Nanobody design against the UPF0225 protein FHX52_1342

The target, UPF0225 protein FHX52_1342 from Actinomycetes (possibly one domain of it): MTLGGGSRVVPEGELCPCDSTLPYAACCGPLVAGERLASTAEQLMRSRYTAYAVGEALHGWRTWHPATRPERVTPDPATTWTGLTVLRVEGGGEDDETGVVEFVARWREPSAGRGARTGELHEVSRFGRRAGRWLYVDGDVG

The starting nanobody, numbered sequentially like the target: DVQLQASGGGSVQAGGSLRLSCVASQNISSRYPMGWYRQVPGSQRERVALIHKDSPDYAGSVEGRFTISRDNAKNSIYLQMNNLKPEDSAVYYCRAATLPAYWGQGTQVTVSS

Computed backbone of the complex, before any changes:
């Protein structure tokens, strides 16, 4: 499969793209693979970031609240996600029904003949629990 | 939610001009990279032009003919397409570089010989 947005295989010992400092296999890997559900809103948010960073858009779609999700998630061939910093977490714990995660995601866009551009995405994301599962609801990009 | 509304497509003879518009919600056109992509049936979407903080970038095939611009007051970006050629015919999409990227609905551009 050609990406655009093709998946990459993350070596088992590699650190997680979400910058948690844990190995991928001990952090987002099982969630992206669908082997485990997120216990907290922050864990879900990190796994969604990681899924987009490694080209696993289906994880993003499957963990999006049905009331707000788009019909499909289309890969972005121009954007490489290069890092994540979680700024604030409100609620979203194992016993909560809602949560908010504020973060900055760093990106790079290669450009033919002009070299790469870099920048940041800042979002305050809202999460809700539905039938025991954390789901992304929406966010303020800003 | 990010919402993008693209418009301005149409039919034009080779050598003609069109101007595409894309209105974005949530003020994202001023804060995040925006761009135009195009797609013909059976192919991957192809980058046409990007803009971030008034710094444009163009695919080689359109450089010198197309100009991307931004109007922050209207939360909009534009693509002025001059000297259009039949190979420019495609569905054109507006994109915001959010996580995940958001795409507008396409607008058809058709350039006849």
């Amino acid at each position: 499969m050609t990406l655009g947005g093709g998946s990459r295989v993350v070596p088992e010992g590699e650190l997680c793209p979400c910058d948690s400092t844990l190995p991928y296999a001990a952090c987002c890997g099982p969630l992206v693979a669908g082997e485990r559900l997120a216990s907290t809103a922050e864990q879900l948010m990190r796994s969604r970031y990681t899924a987009y960073a490694v080209g696993e858009a289906l994880h993003g779609w499957r963990t999006w609240h049905p009331a707000t999700r788009p019909e499909r998630v289309t890969p972005d061939p121009a954007t490489t996600w290069t890092g994540l910093t979680v700024l604030r977490v409100e609620g979203g714990g194992e016993d909560d029904e809602t949560g908010v995660v504020e973060f900055v995601a760093r990106w790079r866009e290669p450009s033919a003949g002009r070299g790469a551009r870099t920048g940041e995405l800042h979002e305050v994301s809202r999460f809700g629990r539905r039938a025991g599962r954390w789901l992304y609801v929406d966010g303020d990009v800003g | 939610d990010v919402q993008l509304q693209a418009s301005g497509g149409g039919s034009v003879q080779a050598g003609g001009s069109l101007r595409l518009s894309c209105v974005a919600s949530q003020n994202i056109s001023s804060r995040y990279p925006m761009g135009w992509y195009r797609q013909v049936p059976g192919s991957q979407r192809e980058r046409v032009a990007l803009i971030h903080k008034d710094s444009p970038d163009y695919a080689g095939s359109v450089e010198g003919r197309f100009t991307i611009s931004r109007d922050n007051a209207k939360n909009s970006i534009y693509l002025q397409m001059n000297n259009l050629k039949p190979e420019d015919s495609a569905v054109y999409y507006c994109r915001a570089a959010t996580l995940p990227a958001y795409w507008g609905q396409g607008t058809q551009v058709t350039v006849s010989s």

The structures and outcomes described here are plausible predictions from a structural model, and none has been verified by experiment.

1. The first mutant carried S55E, in CDR2, where Ser55 made a backbone hydrogen bond to the target's Arg117. Predicted affinity was essentially unchanged, and the starting design remained the running best. Glu55 kept the backbone bond but formed no salt bridge, so its added charge apparently went unused.

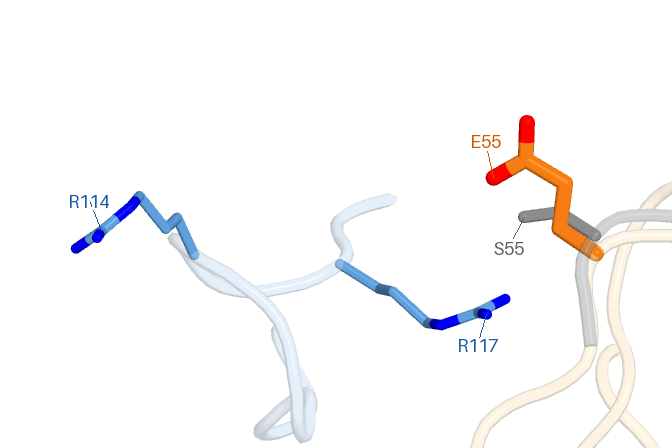
The S55E change near target Arg114 and Arg117, with the old side chain in gray, the new one in orange and target residues in blue. Only one of the repeated predictions is pictured each time, with dashes for its possible hydrogen bonds; only those that persist from model to model count as bonds in the text.

2. This mutant combined P33R in CDR1 with S55D in CDR2. Pro33 had rested against Trp107 on a target strand, while Ser55 had its backbone bond to target Arg117. The pair was predicted to boost binding greatly and became the running best. In a shifted pose, Arg33 lay against the target's Trp107 and Glu109, forming a salt bridge with Glu109 and a hydrogen bond with Thr79. Asp55 kept the backbone bond and added a salt bridge to Arg117. The nanobody's Asp57 also settled against Arg117, and its Trp103 bonded to the backbone of target Thr74, though its Arg95 let go of Thr79. Matching charges at two sites probably helped, but this mutant alone could not divide the credit.

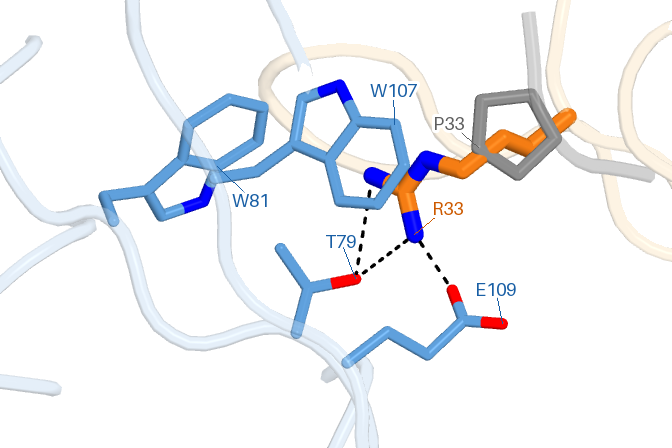
The P33R change, with target Thr79, Trp81, Trp107 and Glu109.

3. L99Y altered the CDR3 leucine that sat among the target's helical Tyr49 and Tyr52 and its strand residues Trp81 and Phe103. The calculation strongly disfavored the mutant, and it was dropped. No reliable pose emerged, so the new contacts could not be read. A reasonable inference is that this aromatic pocket accommodates a leucine but has no room for a rigid ring with a hydroxyl at its tip.

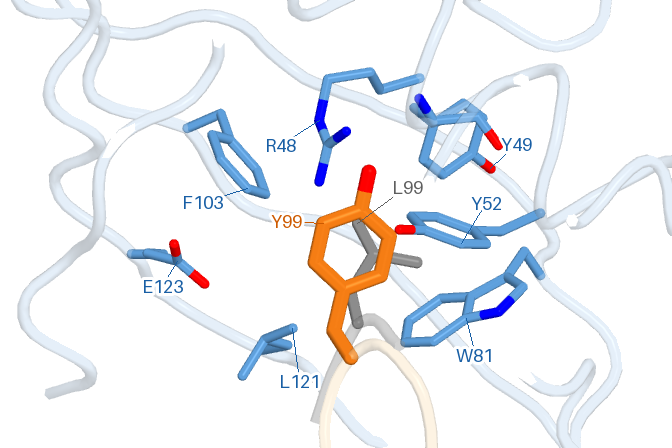
The L99Y change among target residues including Tyr49, Tyr52, Trp81 and Phe103.

4. D55S restored the original serine in place of Asp55, which held target Arg117 through both a backbone bond and a salt bridge. The mutant was expected to be a weaker binder, so Asp55 stayed. Ser55 still hydrogen-bonded to Arg117, but the salt bridge was gone, as was the one from the nanobody's Asp57. This showed that the aspartate contributed on its own in the model, probably through its charge. Glutamate had given no such benefit, perhaps because of its extra length or the earlier pose.

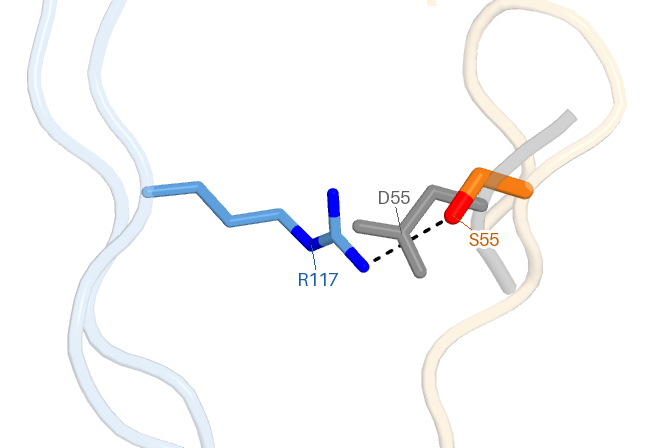
The D55S change beside target Arg117.

5. R33M and L50E were made together. Arg33 had engaged the target's Thr79, Trp107 and Glu109, and Leu50 in CDR2 had leaned on the same Glu109. They were predicted to destabilize the complex severely, and neither was kept. The model could not place the nanobody with any certainty. Methionine cannot offer Glu109 a hydrogen bond, and Glu50 would bring a like charge next to it, so either change or both could have been responsible.

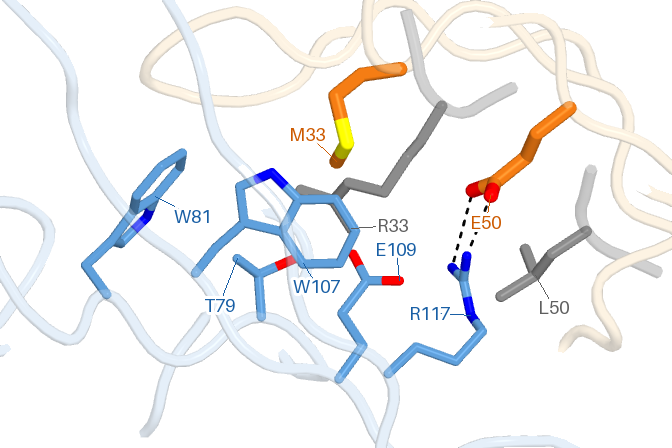
The R33M and L50E changes, with target Thr79, Trp81, Trp107, Glu109 and Arg117.

6. R33H, made alone, replaced the arginine that lay on target Trp107 and bonded to Thr79 and Glu109. Predicted affinity decreased sharply, and the running best kept Arg33. His33 touched only Trp107. The nanobody's Arg95 regained Thr79, but its Leu50 left Glu109 and its Pro56 lost a backbone bond to target Arg117. Contact with the tryptophan was seemingly not enough, and the stiff, mostly neutral ring may have been poorly oriented to bond with Glu109.

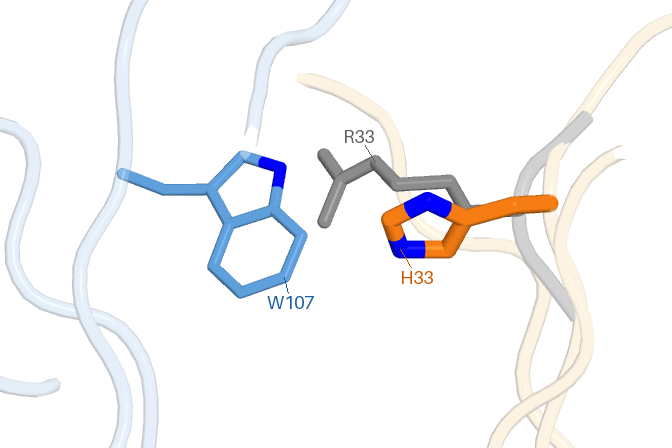
The R33H change at target Trp107, with the old binder laid onto the new pose.

7. Y32H changed a CDR1 tyrosine that lay against Val141, near the target's C terminus. The calculation showed no real preference, and Tyr32 was retained. His32 covered the same valine, suggesting that either ring would serve. The nanobody's Pro56 and Asp57 lost their bonds to target Arg117, and Asp57 also lost one to the Ala112 backbone. Why this cost so little was unclear.

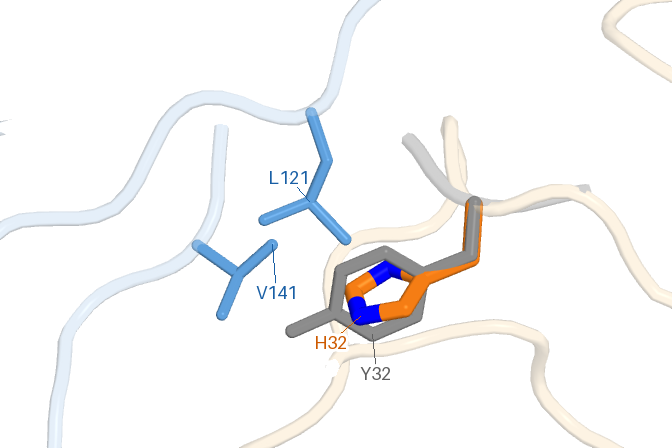
The Y32H change, with target Leu121 and Val141.

8. In L50M, the leucine resting on target Glu109 gave way to an unbranched side chain. This was predicted to diminish binding and was not carried forward. Met50 only grazed Glu109. Among other rearrangements, the nanobody's Asp55 gained a salt bridge to target Arg114, but its Asp57 lost the one to Arg117, and its Trp103 came away from target Thr74 and Asp76. The flexible methionine may have supported this part of the interface less well than a compact, branched residue.

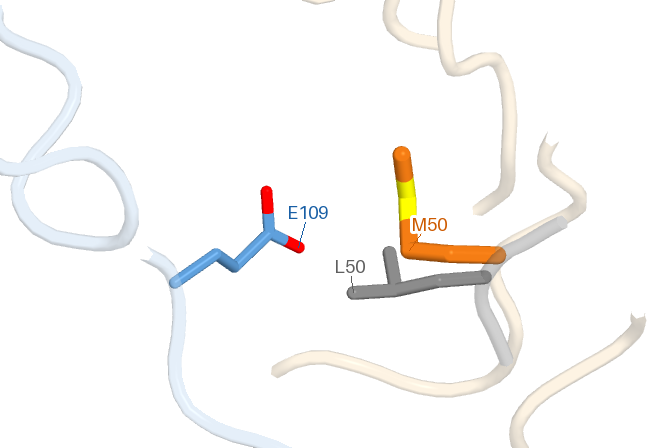
The L50M change beside target Glu109.

9. D55N swapped the aspartate paired with target Arg117 for an amide of nearly the same shape. The mutant was disfavored by the calculation, leaving the running best as it was. Asn55 made no lasting contact with the target, and the nanobody's Trp103 lost its bond to the backbone of target Thr74. Taken with the serine result, this pointed to the negative charge as what made Asp55 useful in this pose.

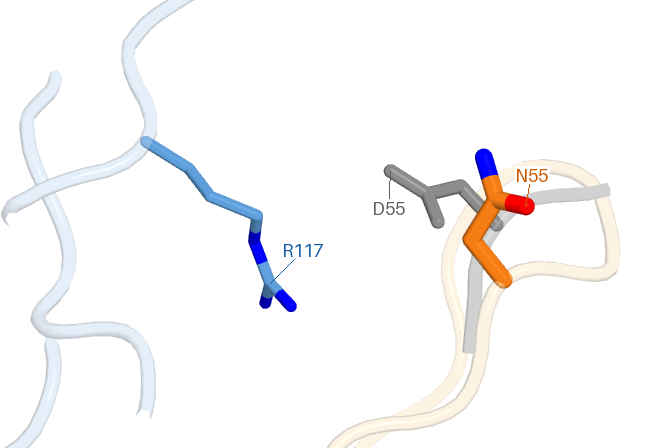
The D55N change beside target Arg117.

10. L50I exchanged the leucine against target Glu109 for its isomer. Binding was expected to be about the same, and Leu50 remained. Ile50 preserved the contact with Glu109, consistent with a site that accepts either branched aliphatic residue more readily than methionine.

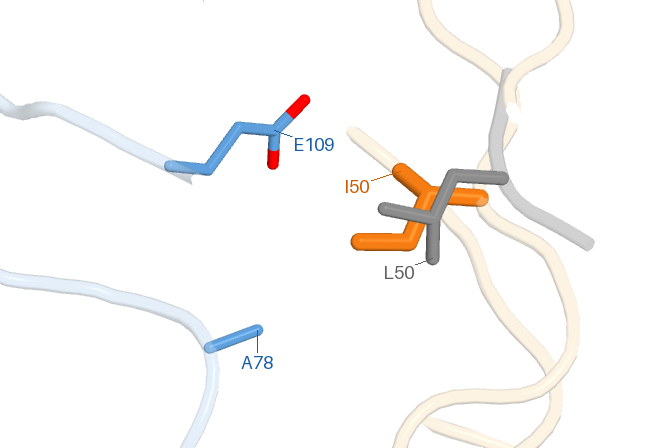
The L50I change, with target Ala78 and Glu109.

11. P100I replaced the CDR3 proline nestled against the target's Tyr52 and its loop residues Trp64 and Val73. The change was predicted to stabilize the complex, and this mutant became the running best. Ile100 kept the same hydrophobic partners, while its neighbor Ala101 gained a backbone-to-backbone hydrogen bond with target Thr74. The nanobody's Arg47 reached target Pro110, and its Leu99 traded contact with Tyr49 for Leu121. Its Leu50 and Pro56 lost their contacts with Glu109 and Arg117, respectively. Removing the proline ring probably freed the CDR3 backbone to pair with the target loop while keeping the hydrophobic patch covered.

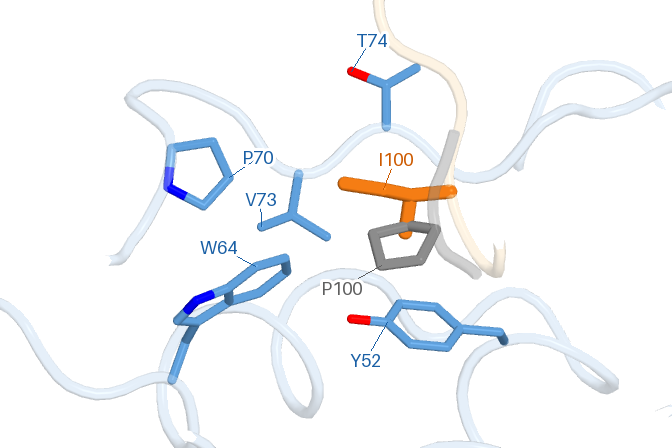
The P100I change, with target Tyr52, Trp64, Pro70, Val73 and Thr74.

12. S29G removed a CDR1 side chain that only brushed target Val141. Predicted affinity hardly moved, and the change was set aside. Gly29 had no persistent contact with the target, suggesting that this peripheral position contributed little either way.

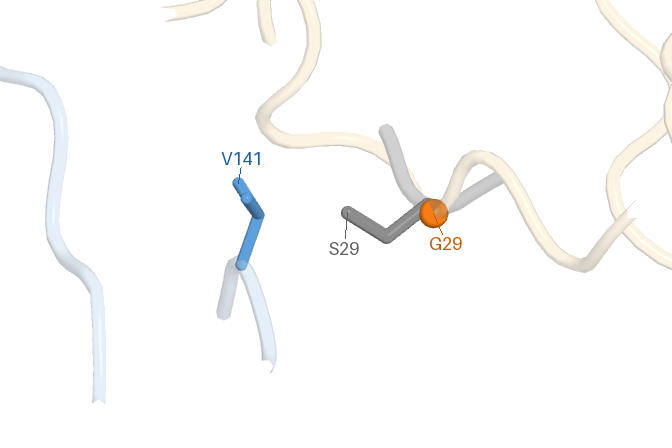
The S29G change near target Val141.

13. Y58P altered a CDR2 residue whose main chain hydrogen-bonded to that of Gly113, in a target loop. The mutant was expected to bind more weakly, so Tyr58 was kept. Pro58 no longer held any regular contact with the target. Proline lacks an amide hydrogen and restricts the backbone, and either property could have broken the pairing.

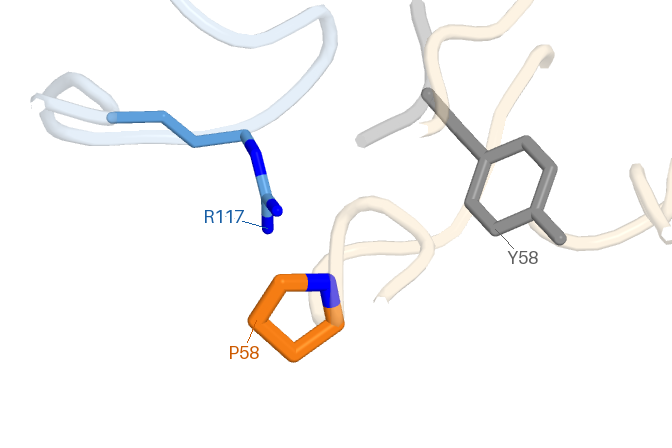
The Y58P change, with target Arg117 and the old binder laid onto the new pose.

14. R33N shortened and neutralized the arginine that touched target Trp107, hydrogen-bonded to Thr79 and formed a salt bridge with Glu109. Predicted affinity increased, making this the new running best. Asn33 stayed against Trp107 and hydrogen-bonded to both Glu109 and Arg117 of the target. In CDR2, His52 bonded to the backbone of target Glu120, Lys53 formed a salt bridge with that glutamate, and Ala59 met target Ala112, although Leu99 in CDR3 lost touch with target Phe103. An amide can both donate and accept hydrogen bonds, which likely suited a spot between opposite charges, and its small size may have let CDR2 draw closer. Positive charge was thus dispensable here. What arginine and asparagine shared, and histidine lacked, was a polar bond to Glu109.

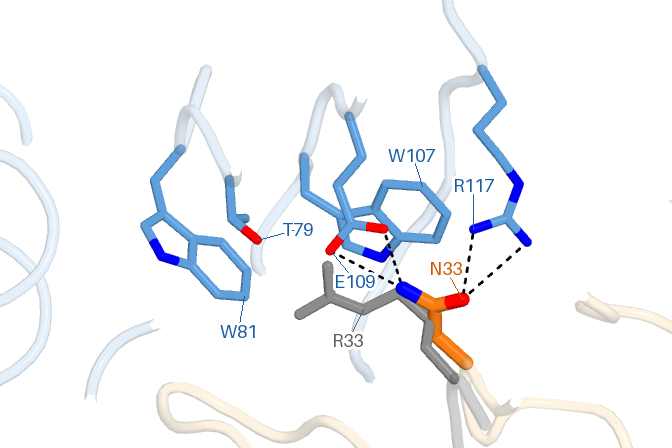
The R33N change, with target Thr79, Trp81, Trp107, Glu109 and Arg117.

15. This mutant paired R31D in CDR1 with R95I in CDR3. Arg31 had lain against the target's His122 and Gly142, and Arg95 had formed salt bridges with its Asp76 and Glu109. The calculation disfavored the pair by a wide margin, and both arginines stayed. Asp31 retained only Gly142, and Ile95 scarcely reached Asp76. The nanobody's Lys53 and Asp57 lost their salt bridges, and its Arg47 came close to the like-charged target Arg117. Leaving two target carboxylates without Arg95 was a plausible cause, but an aspartate near the target's C terminus may also have hurt, and the two changes were not separated.

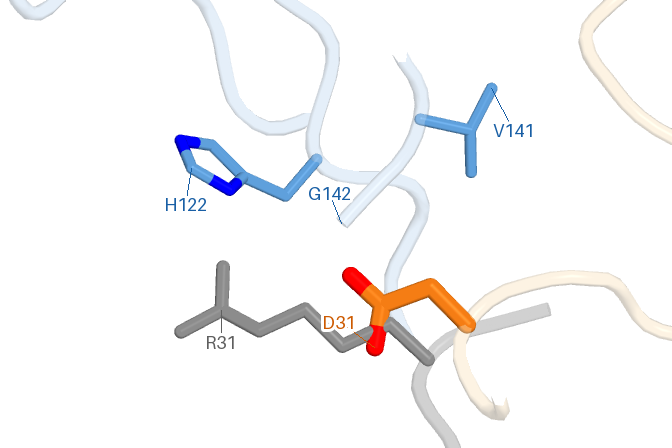
The R31D change, with target His122, Val141 and Gly142.

16. D57S and L99N were introduced together. Asp57 in CDR2 had contacted target Ser111 and Ala112, bonding to the Ala112 backbone and forming a salt bridge with Arg117. Leu99 had been surrounded by target Tyr49, Tyr52, Trp81 and Leu121. The mutant was expected to be a much weaker binder and was discarded. It yielded no trustworthy binding mode. Burying a polar amide in the aromatic pocket was probably costly, though the loss of the Asp57 carboxylate could have contributed as well.

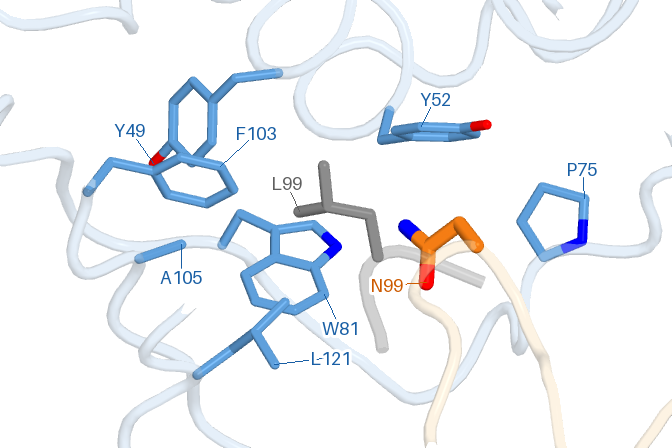
The L99N change among target residues including Tyr49, Tyr52, Trp81, Phe103 and Leu121.

The best design overall was mutant 14, which differed from the start by P33N, S55D and P100I. It was predicted to bind far more strongly than the starting nanobody, with a confidently modelled interface.

Its sequence was: DVQLQASGGGSVQAGGSLRLSCVASQNISSRYNMGWYRQVPGSQRERVALIHKDDPDYAGSVEGRFTISRDNAKNSIYLQMNNLKPEDSAVYYCRAATLIAYWGQGTQVTVSS

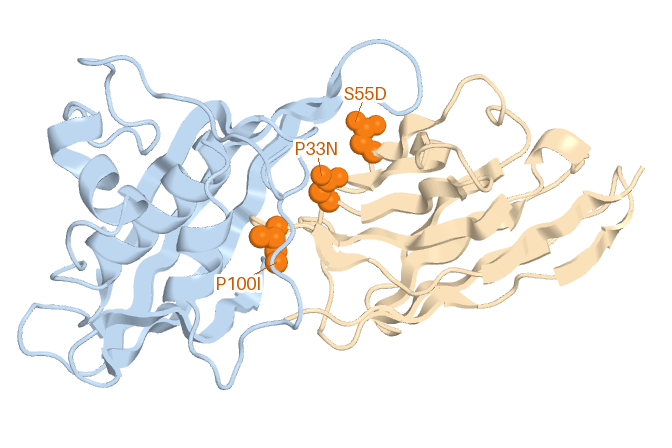
The final complex, with the target in pale blue, the nanobody in pale orange and the side chains that differ from the start as orange spheres.

Against this target, the predictions favor a hydrophobic CDR3 anchor with well-matched polar contacts around it. Leucine at nanobody position 99 fits the pocket formed by target Tyr49, Tyr52, Trp81 and Leu121. At position 100, isoleucine is preferred to proline against target Tyr52, Trp64 and Val73, with the Ala101 backbone pairing with target Thr74. Position 33 is best served by a side chain that lies on target Trp107 and bonds to Glu109, especially asparagine, which also reaches Arg117.

In CDR2, the predictions favor a branched aliphatic residue at 50, a backbone at 58 that can pair with target Gly113, and aspartate at 55, although that preference was established in an earlier pose and Asp55 was not among the final contacts. The nanobody's salt bridges from Asp57 to Arg117, Lys53 to Glu120, and Arg95 to Asp76 and Glu109 look worth keeping, but none was tested by a single change. Positions 29 and 32 tolerated the substitutions tried. The calculations argue against tyrosine at 99, histidine at 33, methionine at 50, proline at 58 and neutral residues at 55. Less certainly, since these came only in pairs, they argue against a polar residue at 99, an acid at 50 and the removal of Arg95.